# Reading a helical-repeat surface through its binder

One phenylalanine stands out on this target: the starting binder gathers side chains from two of its helices around it. The target is the pentacotripeptide-repeat region of a PRORP domain-containing protein from fabids, a group of flowering plants. Repeats of this kind are built from paired helices and typically bind RNA. The binder is a small helical protein of 90 residues.

Target sequence: MVEASEMVSQFNRFKETGIKLDEACYNIVMNALCKLGEMDGAVALLIEMKGRRTIPDIVSYTTLIHGYCLEGKLNDALSLFHEMKMNGRKPDVVTYNVLVGGFSRNGVVQYNHLRLMYRG

Starting binder sequence: SEEEEEEEEEEEEEEDKAILRKMLEAIRALILLVADEDPEAASELLEEIEAIEEALANGDIETALDFFMDFFRNFMAFLNKVKAQEEEEQ

In silico complex, binder last:
Amino acid sequence: MVEASEMVSQFNRFKETGIKLDEACYNIVMNALCKLGEMDGAVALLIEMKGRRTIPDIVSYTTLIHGYCLEGKLNDALSLFHEMKMNGRKPDVVTYNVLVGGFSRNGVVQYNHLRLMYRG
Amino acid sequence: SEEEEEEEEEEEEEEDKAILRKMLEAIRALILLVADEDPEAASELLEEIEAIEEALANGDIETALDFFMDFFRNFMAFLNKVKAQEEEEQ
């Protein structure tokens, strides 16, 4: 199996050659960066896609939303969710499943933490 | 000192309230972004948030936490309903 760091390395090499990269390539590397915890780099790829006239698709947004949810950065995830809708990309079942999981986990963690502080 | 311990406890309470408020802010933002899917349910959830925020403003953390768990269950049911509606369209 190919490790996420190796995928990022190969992608950067291909970028240096000037080869045109499609949405699928960007989305794979975005996901790899999210798994590495490098959300700033992953979001930079979204910006780069727009600059190269490679239109971000539902997978582009959902991948980054999921990454932010995993880091507990729910407001950042919602900024992307809003941007997704504003750009005409209708959230699908995968998008909502990511939000359900993100809000469920983070809400339970916050409640349990606060409840322990106040009940004992 | 005893005064220093009391000040630390007050700061921790304010931080804990801020954590809950930031979570409610995120939940409110999501509710507003998808309110068109079920406007009546969204409106009811927003009223529940106001009740939690009022309890926090009164310093009643335990009431706020009790309200939050009931609210959170209702919010997750709402979000799962929106998800289920999208599944039917897929």
């Amino acid at each position: 199996m190919v490790e996420a760091s190796e995928m990022v390395s190969q992608f950067n090499r291909f970028k240096e050659t000037g080869i045109k990269l499609d949405e699928a390539c960007y989305n794979i590397v975005m996901n790899a960066l999210c798994k590495l915890g490098e959300m700033d780099g992953a979001v930079a790829l979204l910006i780069e896609m727009k600059g190269r006239r490679t239109i971000p698709d539902i997978v582009s947004y959902t991948t980054l939303i999921h990454g932010y949810c995993l880091e507990g950065k729910l407001n950042d995830a919602l900024s992307l969710f809003h941007e997704m809708k504003m750009n005409g990309r209708k959230p699908d079942v995968v998008t909502y499943n990511v939000l359900v999981g993100g809000f469920s986990r983070n809400g339970v963690v916050q409640y349990n933490h606060l409840r322990l502080m106040y009940r004992g | 000192s005893e005064e220093e311990e009391e000040e630390e406890e007050e700061e921790e309470e304010e931080e804990d309230k801020a954590i809950l408020r930031k979570m409610l802010e995120a939940i409110r933002a999501l509710i507003l972004l998808v309110a068109d899917e079920d406007p009546e349910a969204a409106s009811e959830l927003l009223e529940e948030i106001e009740a939690i925020e009022e309890a926090l403003a009164n310093g009643d953390i335990e009431t706020a936490l009790d309200f939050f768990m009931d609210f959170f269950r209702n919010f997750m049911a709402f979000l799962n309903k929106v998800k289920a509606q999208e599944e039917e369209e897929q």

The phenylalanine is the target's Phe103. Binder residues Ala26, Ile27 and Leu30 reach it from helix 1, and Phe72, Phe75 and Met76 reach it from helix 3. Around it the target offers more nonpolar surface (Leu74, Leu78, Phe81, Val100, Leu114), three tyrosines (Tyr96, Tyr111, Tyr118) and some charge, including Lys85, Lys90 and Arg115.

Everything below is computed: the structures are models, and each result is a predicted change in binding, not a measured one. Each mutant is compared with the parent, the best design so far, and replaces it only if predicted to bind better. Try answering each question before reading on.

## Aspartate in place of Glu13

Glu13, on helix 1 of the binder, only grazes the target's Tyr118. I hope you don't mind my asking, but does aspartate here reduce how well the binder holds onto the target?

No, the predicted hold is about the same, and the parent stays. Asp13 now hydrogen-bonds to Tyr118 in the model. The acidic charge is unchanged, which may be why so little shifts.

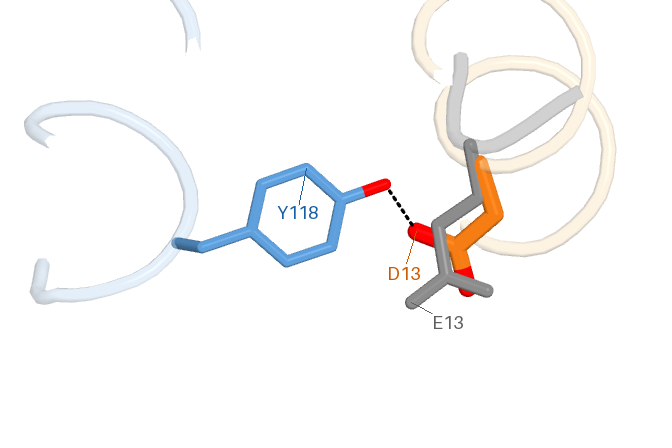
Close-up of aspartate in place of Glu13, with the old side chain gray, the new one orange and the target's Tyr118 blue. Only one of the repeated predictions is pictured each time, with dashes for its possible hydrogen bonds; the discussion ignores those that don't recur across predictions.

## Isoleucine in place of Val82

Val82, on helix 3, rests against the target's Tyr96. Does the isoleucine mutant bind the target less well than the parent?

No, it is predicted to bind better, and it becomes the new parent. Ile82 keeps the same partner, Tyr96. The likely gain is size: isoleucine has one more carbon to lay against the aromatic ring.

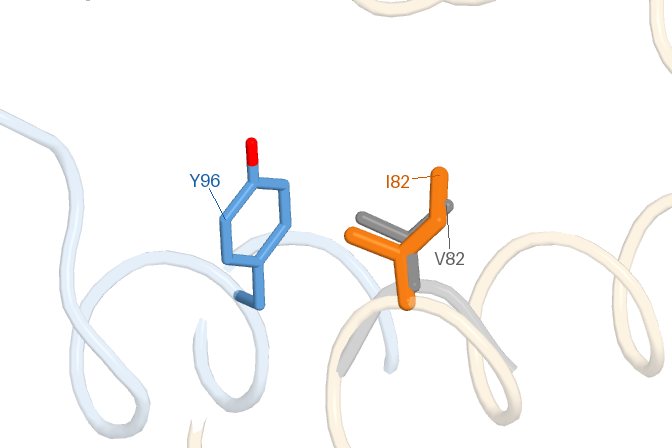
Close-up of isoleucine in place of Val82, with the target's Tyr96 drawn.

## Threonine in place of Glu12, glutamate in place of Met69

Glu12, on helix 1, has no steady contact with the target, while Met69, on helix 3, lies against the target's Tyr111. How would you characterise the impact of this pair of substitutions on the bound state?

The bound state is predicted to be destabilised, so neither substitution is kept. Thr12 still finds no steady partner. Glu69 stays against Tyr111 and adds a hydrogen bond to it, so the contacts do not explain the loss, and the pair cannot be separated here.

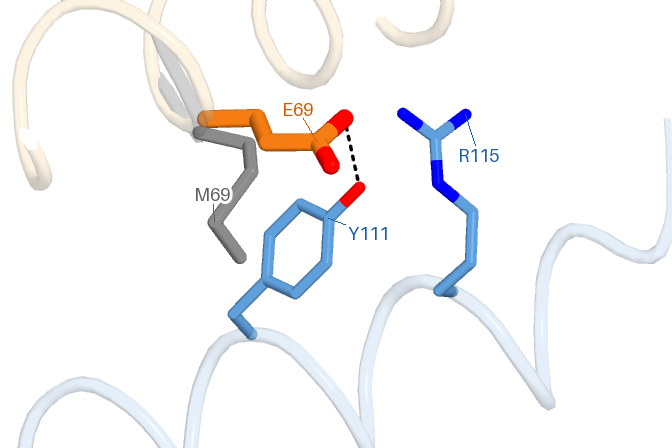
Close-up of glutamate in place of Met69, with the target's Tyr111 and Arg115 drawn.

## Histidine in place of Leu33, tyrosine in place of Phe72 and Ile82

Leu33 sits against the target's Phe81 and His82, and its backbone hydrogen-bonds to Lys85. Phe72 covers Ser104 and Gly107, and Ile82 meets Tyr96. I'm planning to introduce all three substitutions. What happens to binding?

Binding is predicted to drop by a large margin, and the parent stands. The model no longer places this mutant reliably, so there are no new contacts to read. All three changes add polarity to nonpolar side chains, a plausible cause, though the share of each is unknown.

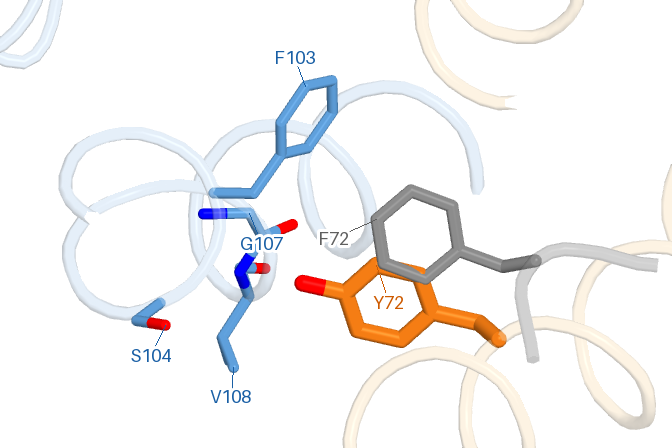
Close-up of tyrosine in place of Phe72, with the target's Phe103, Ser104, Gly107 and Val108 drawn.

## Threonine in place of Ala26, tyrosine in place of Phe68, alanine in place of Lys83

Ala26 touches the target's Phe103, and Phe68 lies on Tyr111. Lys83 runs along Tyr96 and Asn97, with a hydrogen bond to Asn97. If it isn't too much trouble, could you let me know whether this trio is likely to hurt the interaction with the target?

No, it should actually help, according to the prediction, and all three substitutions are carried forward. Thr26 keeps Phe103, adds Leu74 and Asn75, and hydrogen-bonds to Asn75. Tyr68 stays on Tyr111 and hydrogen-bonds to the backbone of Gly107. Ala83 retains only faint contact. The new polar groups on 26 and 68 probably outweigh the lost lysine bond, but the trio was judged as a whole.

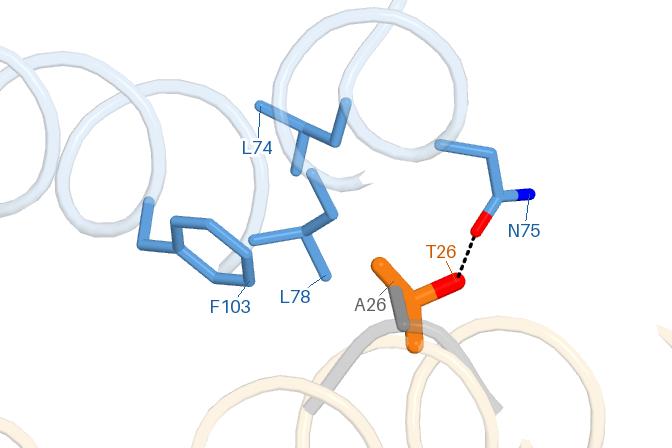
Close-up of threonine in place of Ala26, with the target's Leu74, Asn75, Leu78 and Phe103 drawn.

## Methionine in place of Glu87

Glu87, on helix 3, leans on the target's Val93. Which direction does binding move with methionine there?

Nowhere; it is predicted to stay about flat, and the parent is unchanged. Met87 leans on Val93 just as the glutamate did. The contact is nonpolar in either case, so the charge probably matters little.

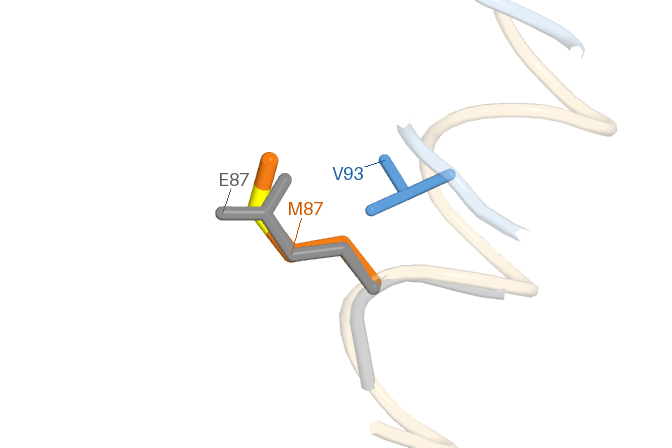
Close-up of methionine in place of Glu87, with the target's Val93 drawn.

## Threonine in place of Ala29, alanine in place of Glu86

Ala29, on helix 1, just brushes the target's Leu78. Glu86, on helix 3, forms a salt bridge with Lys90 and lies against Tyr96. Does this pair reduce how well the binder holds onto the target?

No, the hold is predicted to become firmer, and both substitutions join the parent. Thr29 now settles against Leu78, as its larger side chain would allow. Ala86 gives up the salt bridge but rests on Asp92, Val93 and Tyr96. Which of the two helps more is not shown.

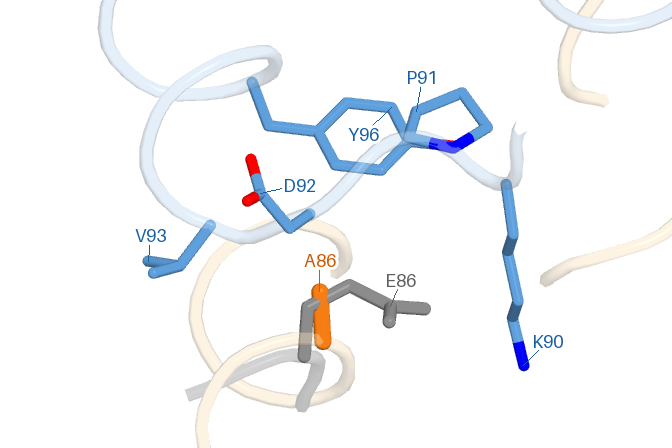
Close-up of alanine in place of Glu86, with the target's Lys90, Pro91, Asp92, Val93 and Tyr96 drawn.

## Glutamate in place of Asp36, lysine in place of Glu62

Asp36 comes near the target's Lys85, and Glu62 lightly touches Tyr118 and Arg119. Does this double mutant bind the target less well than the parent?

No, just about as well, by prediction, so the parent stays. Glu36 gains a salt bridge with Lys85, while Lys62 keeps only a light touch on Tyr118. Elsewhere, the salt bridge between the binder's Asp66 and Arg115 disappears, which may offset the one gained.

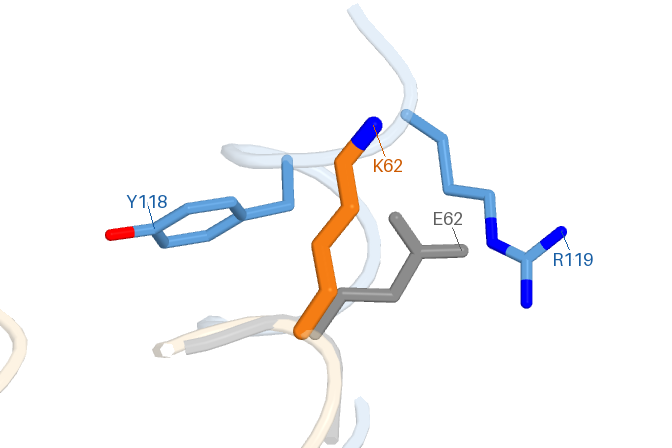
Close-up of lysine in place of Glu62, with the target's Tyr118 and Arg119 drawn.

## Arginine in place of Glu8, lysine in place of Glu62

Glu8 has no steady partner on the target, and Glu62 has only its light touch on Tyr118 and Arg119. How would you characterise the impact of these two charge reversals on the bound state?

The bound state is predicted to be essentially unaltered. Neither Arg8 nor Lys62 holds a steady contact. With so little touching the target before or after, there is probably little to change.

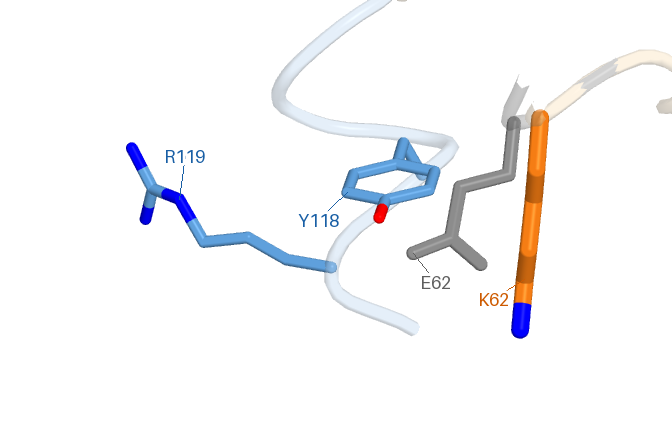
Close-up of lysine in place of Glu62, alongside arginine at position 8, with the target's Tyr118 and Arg119 drawn.

## Threonine in place of Ile19, glutamate in place of Met69

Ile19 rests on the target's Leu114, and Met69 again lies on Tyr111. I'm planning to introduce both. What happens to binding?

Binding is predicted to stay roughly put. Thr19 loses Leu114 and only skims Gln110, while Glu69 keeps Tyr111 and adds a hydrogen bond to it. That bond may compensate for the smaller residue at 19, though the two are not separated.

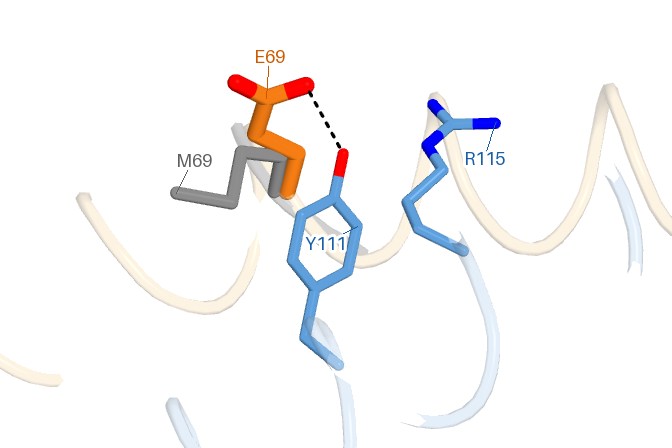
Close-up of glutamate in place of Met69, with the target's Tyr111 and Arg115 drawn.

## Arginine in place of Glu9

Glu9, on helix 1, makes no steady contact with the target. Could you let me know whether arginine here is likely to hurt the interaction?

No, the interaction probably stays about the same. Arg9 finds no steady partner either, so a reversed charge at this position appears to go largely unnoticed.

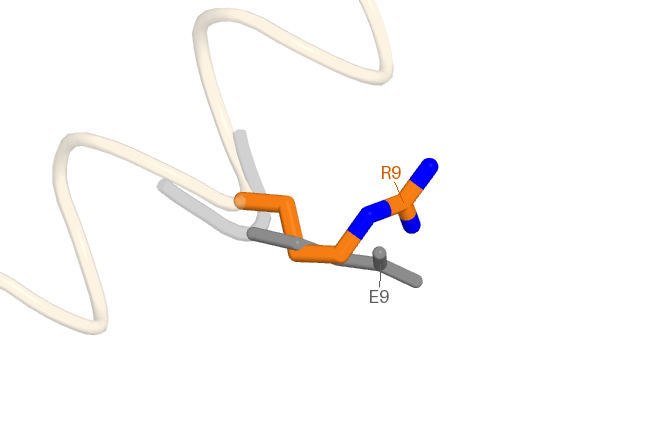
Close-up of arginine in place of Glu9, with no target residue close enough to be drawn.

## Arginine in place of Glu9, lysine in place of Glu62

Here the partnerless Glu9 and the lightly touching Glu62 change together. Which direction does binding move?

Nowhere to speak of; the prediction is about flat. Neither new side chain holds the target steadily. The binder's Asp36 picks up a salt bridge with Lys85 and its Phe72 loses Phe103, shifts that may cancel.

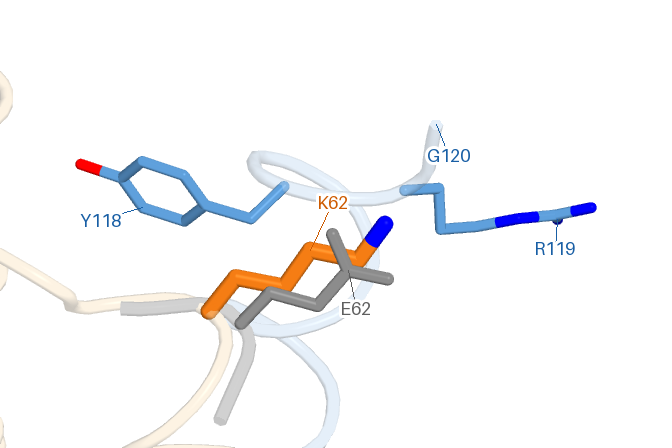
Close-up of lysine in place of Glu62, with the target's Tyr118, Arg119 and Gly120 drawn.

## Threonine in place of Ile19, lysine in place of Glu62

Ile19 supplies a nonpolar contact to the target's Leu114; Glu62 supplies very little. Does this pair reduce how well the binder holds on?

No, the predicted hold is about the same. Thr19 and Lys62 both end without a steady contact, and the Asp66 salt bridge to Arg115 goes too. The contacts alone would suggest a loss, so they do not explain this result.

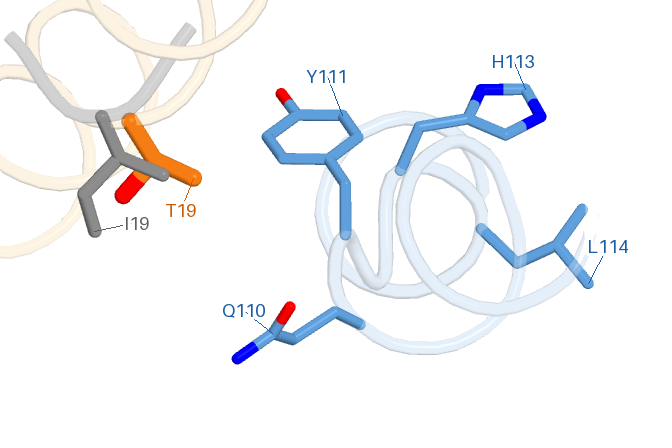
Close-up of threonine in place of Ile19, with the target's Gln110, Tyr111, His113 and Leu114 drawn.

## Aspartate in place of Glu89

Glu89, near the end of helix 3, forms a salt bridge with the target's Lys90. Does the aspartate mutant bind less well than the parent?

No, about as well, by prediction. Asp89 merely comes near Lys90, probably because its side chain is shorter. The salt bridge seems to contribute little to the predicted strength.

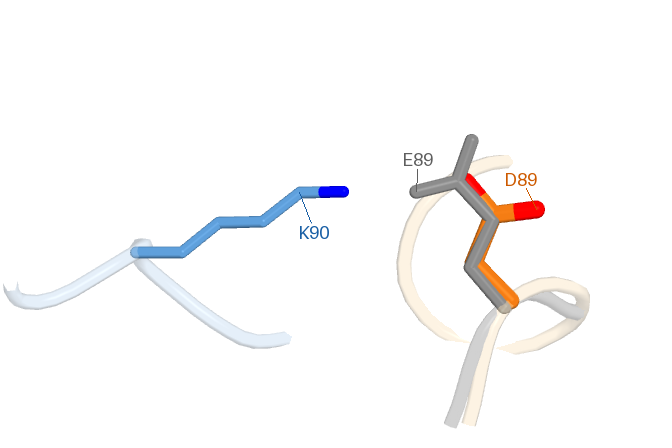
Close-up of aspartate in place of Glu89, with the target's Lys90 drawn.

## Lysine in place of Glu62, alanine in place of Glu87

Glu62 has its faint contacts with Tyr118 and Arg119, and Glu87 leans on Val93. How would you characterise the impact of changing both?

The bound state is predicted to be nearly unaltered. Lys62 has no steady partner, but Ala87 still rests on Val93. Even a small nonpolar side chain seems sufficient there.

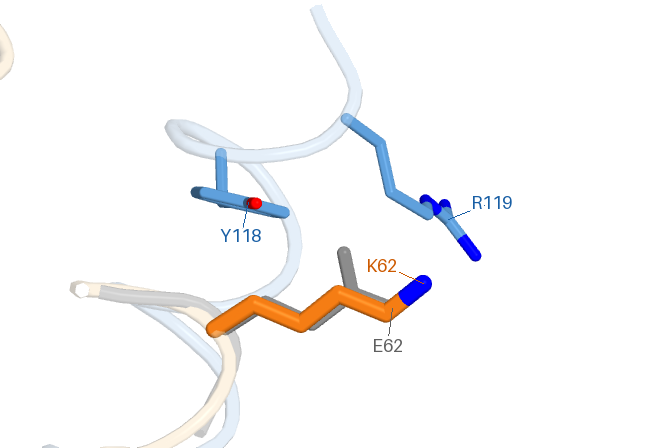
Close-up of lysine in place of Glu62, with the target's Tyr118 and Arg119 drawn.

## Histidine in place of Met23, tyrosine in place of Leu65, glycine in place of Met76

Met23 covers the target's Leu74. Leu65 nestles among Tyr111, Leu114, Arg115 and Tyr118, and Met76 fills in against Val100, Phe103 and Ser104. I'm planning to introduce all three. What happens to binding?

Binding is predicted to decrease, and the parent stays. His23 trades Leu74 for Asn106 and Gln110, hydrogen-bonding to Asn106. Tyr65 keeps its neighbours and hydrogen-bonds to Tyr111. Gly76 touches nothing steadily; having no side chain, it may leave a gap beside Phe103, though the three are not tested apart.

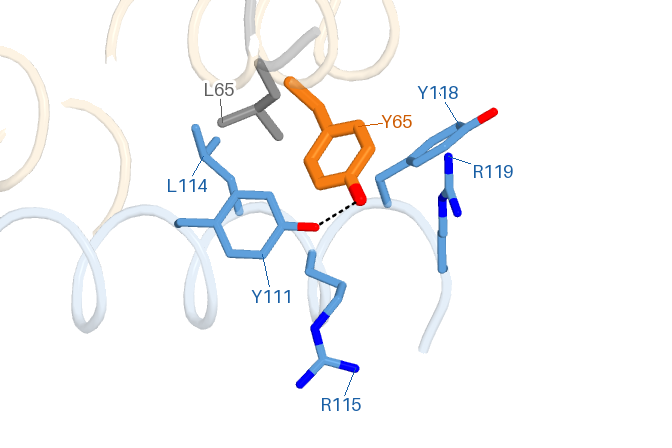
Close-up of tyrosine in place of Leu65, with the target's Tyr111, Leu114, Arg115, Tyr118 and Arg119 drawn.

## Arginine in place of Glu9, glutamine in place of Asn80

Glu9 remains without a partner, while Asn80, on helix 3, sits against the target's Val100. Is this pair likely to hurt the interaction?

No, it probably stays about the same. Arg9 is still unpartnered and Gln80 still meets Val100. Asparagine and glutamine share the same polar group, which fits the quiet result.

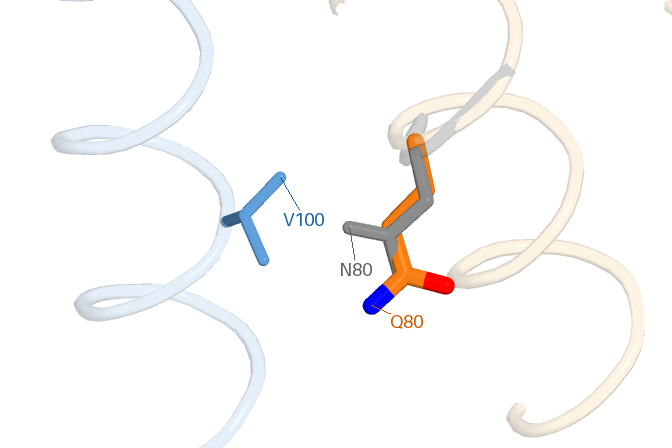
Close-up of glutamine in place of Asn80, with the target's Val100 drawn.

## Lysine in place of Glu62

Now the substitution at Glu62 stands alone, with the same light touch on Tyr118 and Arg119 to lose. Which direction does binding move?

Nowhere much; it is predicted to stay about flat. Lys62 still grazes Tyr118, and the binder's Asp16 gains a hydrogen bond to that tyrosine. So slight a contact probably leaves the charge at 62 with little influence.

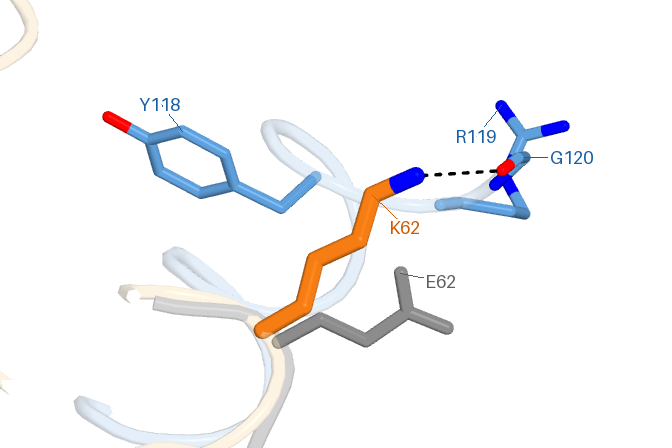
Close-up of lysine in place of Glu62, with the target's Tyr118, Arg119 and Gly120 drawn.

## What this target wants from a binder

The best design overall is the parent that carries Thr26, Thr29, Tyr68, Ile82, Ala83 and Ala86. It is predicted to bind far better than the starting design.

Final binder sequence: SEEEEEEEEEEEEEEDKAILRKMLETIRTLILLVADEDPEAASELLEEIEAIEEALANGDIETALDFYMDFFRNFMAFLNKIAAQAEEEQ

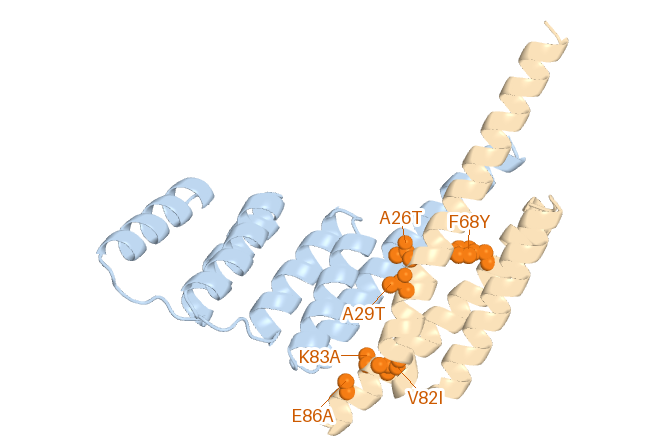
The whole final complex, with the target pale blue, the binder pale orange, and the side chains that differ from the start shown as orange spheres.

The predictions favor a nonpolar core around the target's Phe103, built from binder positions 27, 30, 72, 75 and 76. Positions 27, 30 and 75 were never changed, so their importance is inferred from contacts alone. At 76 a side chain with bulk looks wise, since glycine appeared only in a weaker mutant, though in company.

The clearest single lesson is at position 82, where isoleucine against Tyr96 is favored over valine. Tyrosine there, combined with polar changes at 33 and 72, came with a large predicted loss, so nonpolar side chains are the safer choice at all three.

Polar groups do have a place where they keep a nonpolar contact and gain a partner. Threonine at 26 and tyrosine at 68 fit that description, and both arrived in a favored trio with alanine at 83. Threonine at 29 and alanine at 86 were likewise favored as a pair, which suggests that the salt bridge from 86 to Lys90 can be spared.

Other positions look tolerant. Charge reversal at 9 or 62 changes little, as does methionine at 87 or aspartate at 13 or 89. Threonine at 19 was also neutral, but only alongside other changes. Glutamate at 69 is unsettled: one pair containing it was weaker and another about level, so methionine remains the cautious choice.

Above all, the predictions advise against counting on a new hydrogen bond or salt bridge by itself. Several appeared with no predicted gain, and some came in weaker mutants. Keeping the nonpolar surface covered comes first.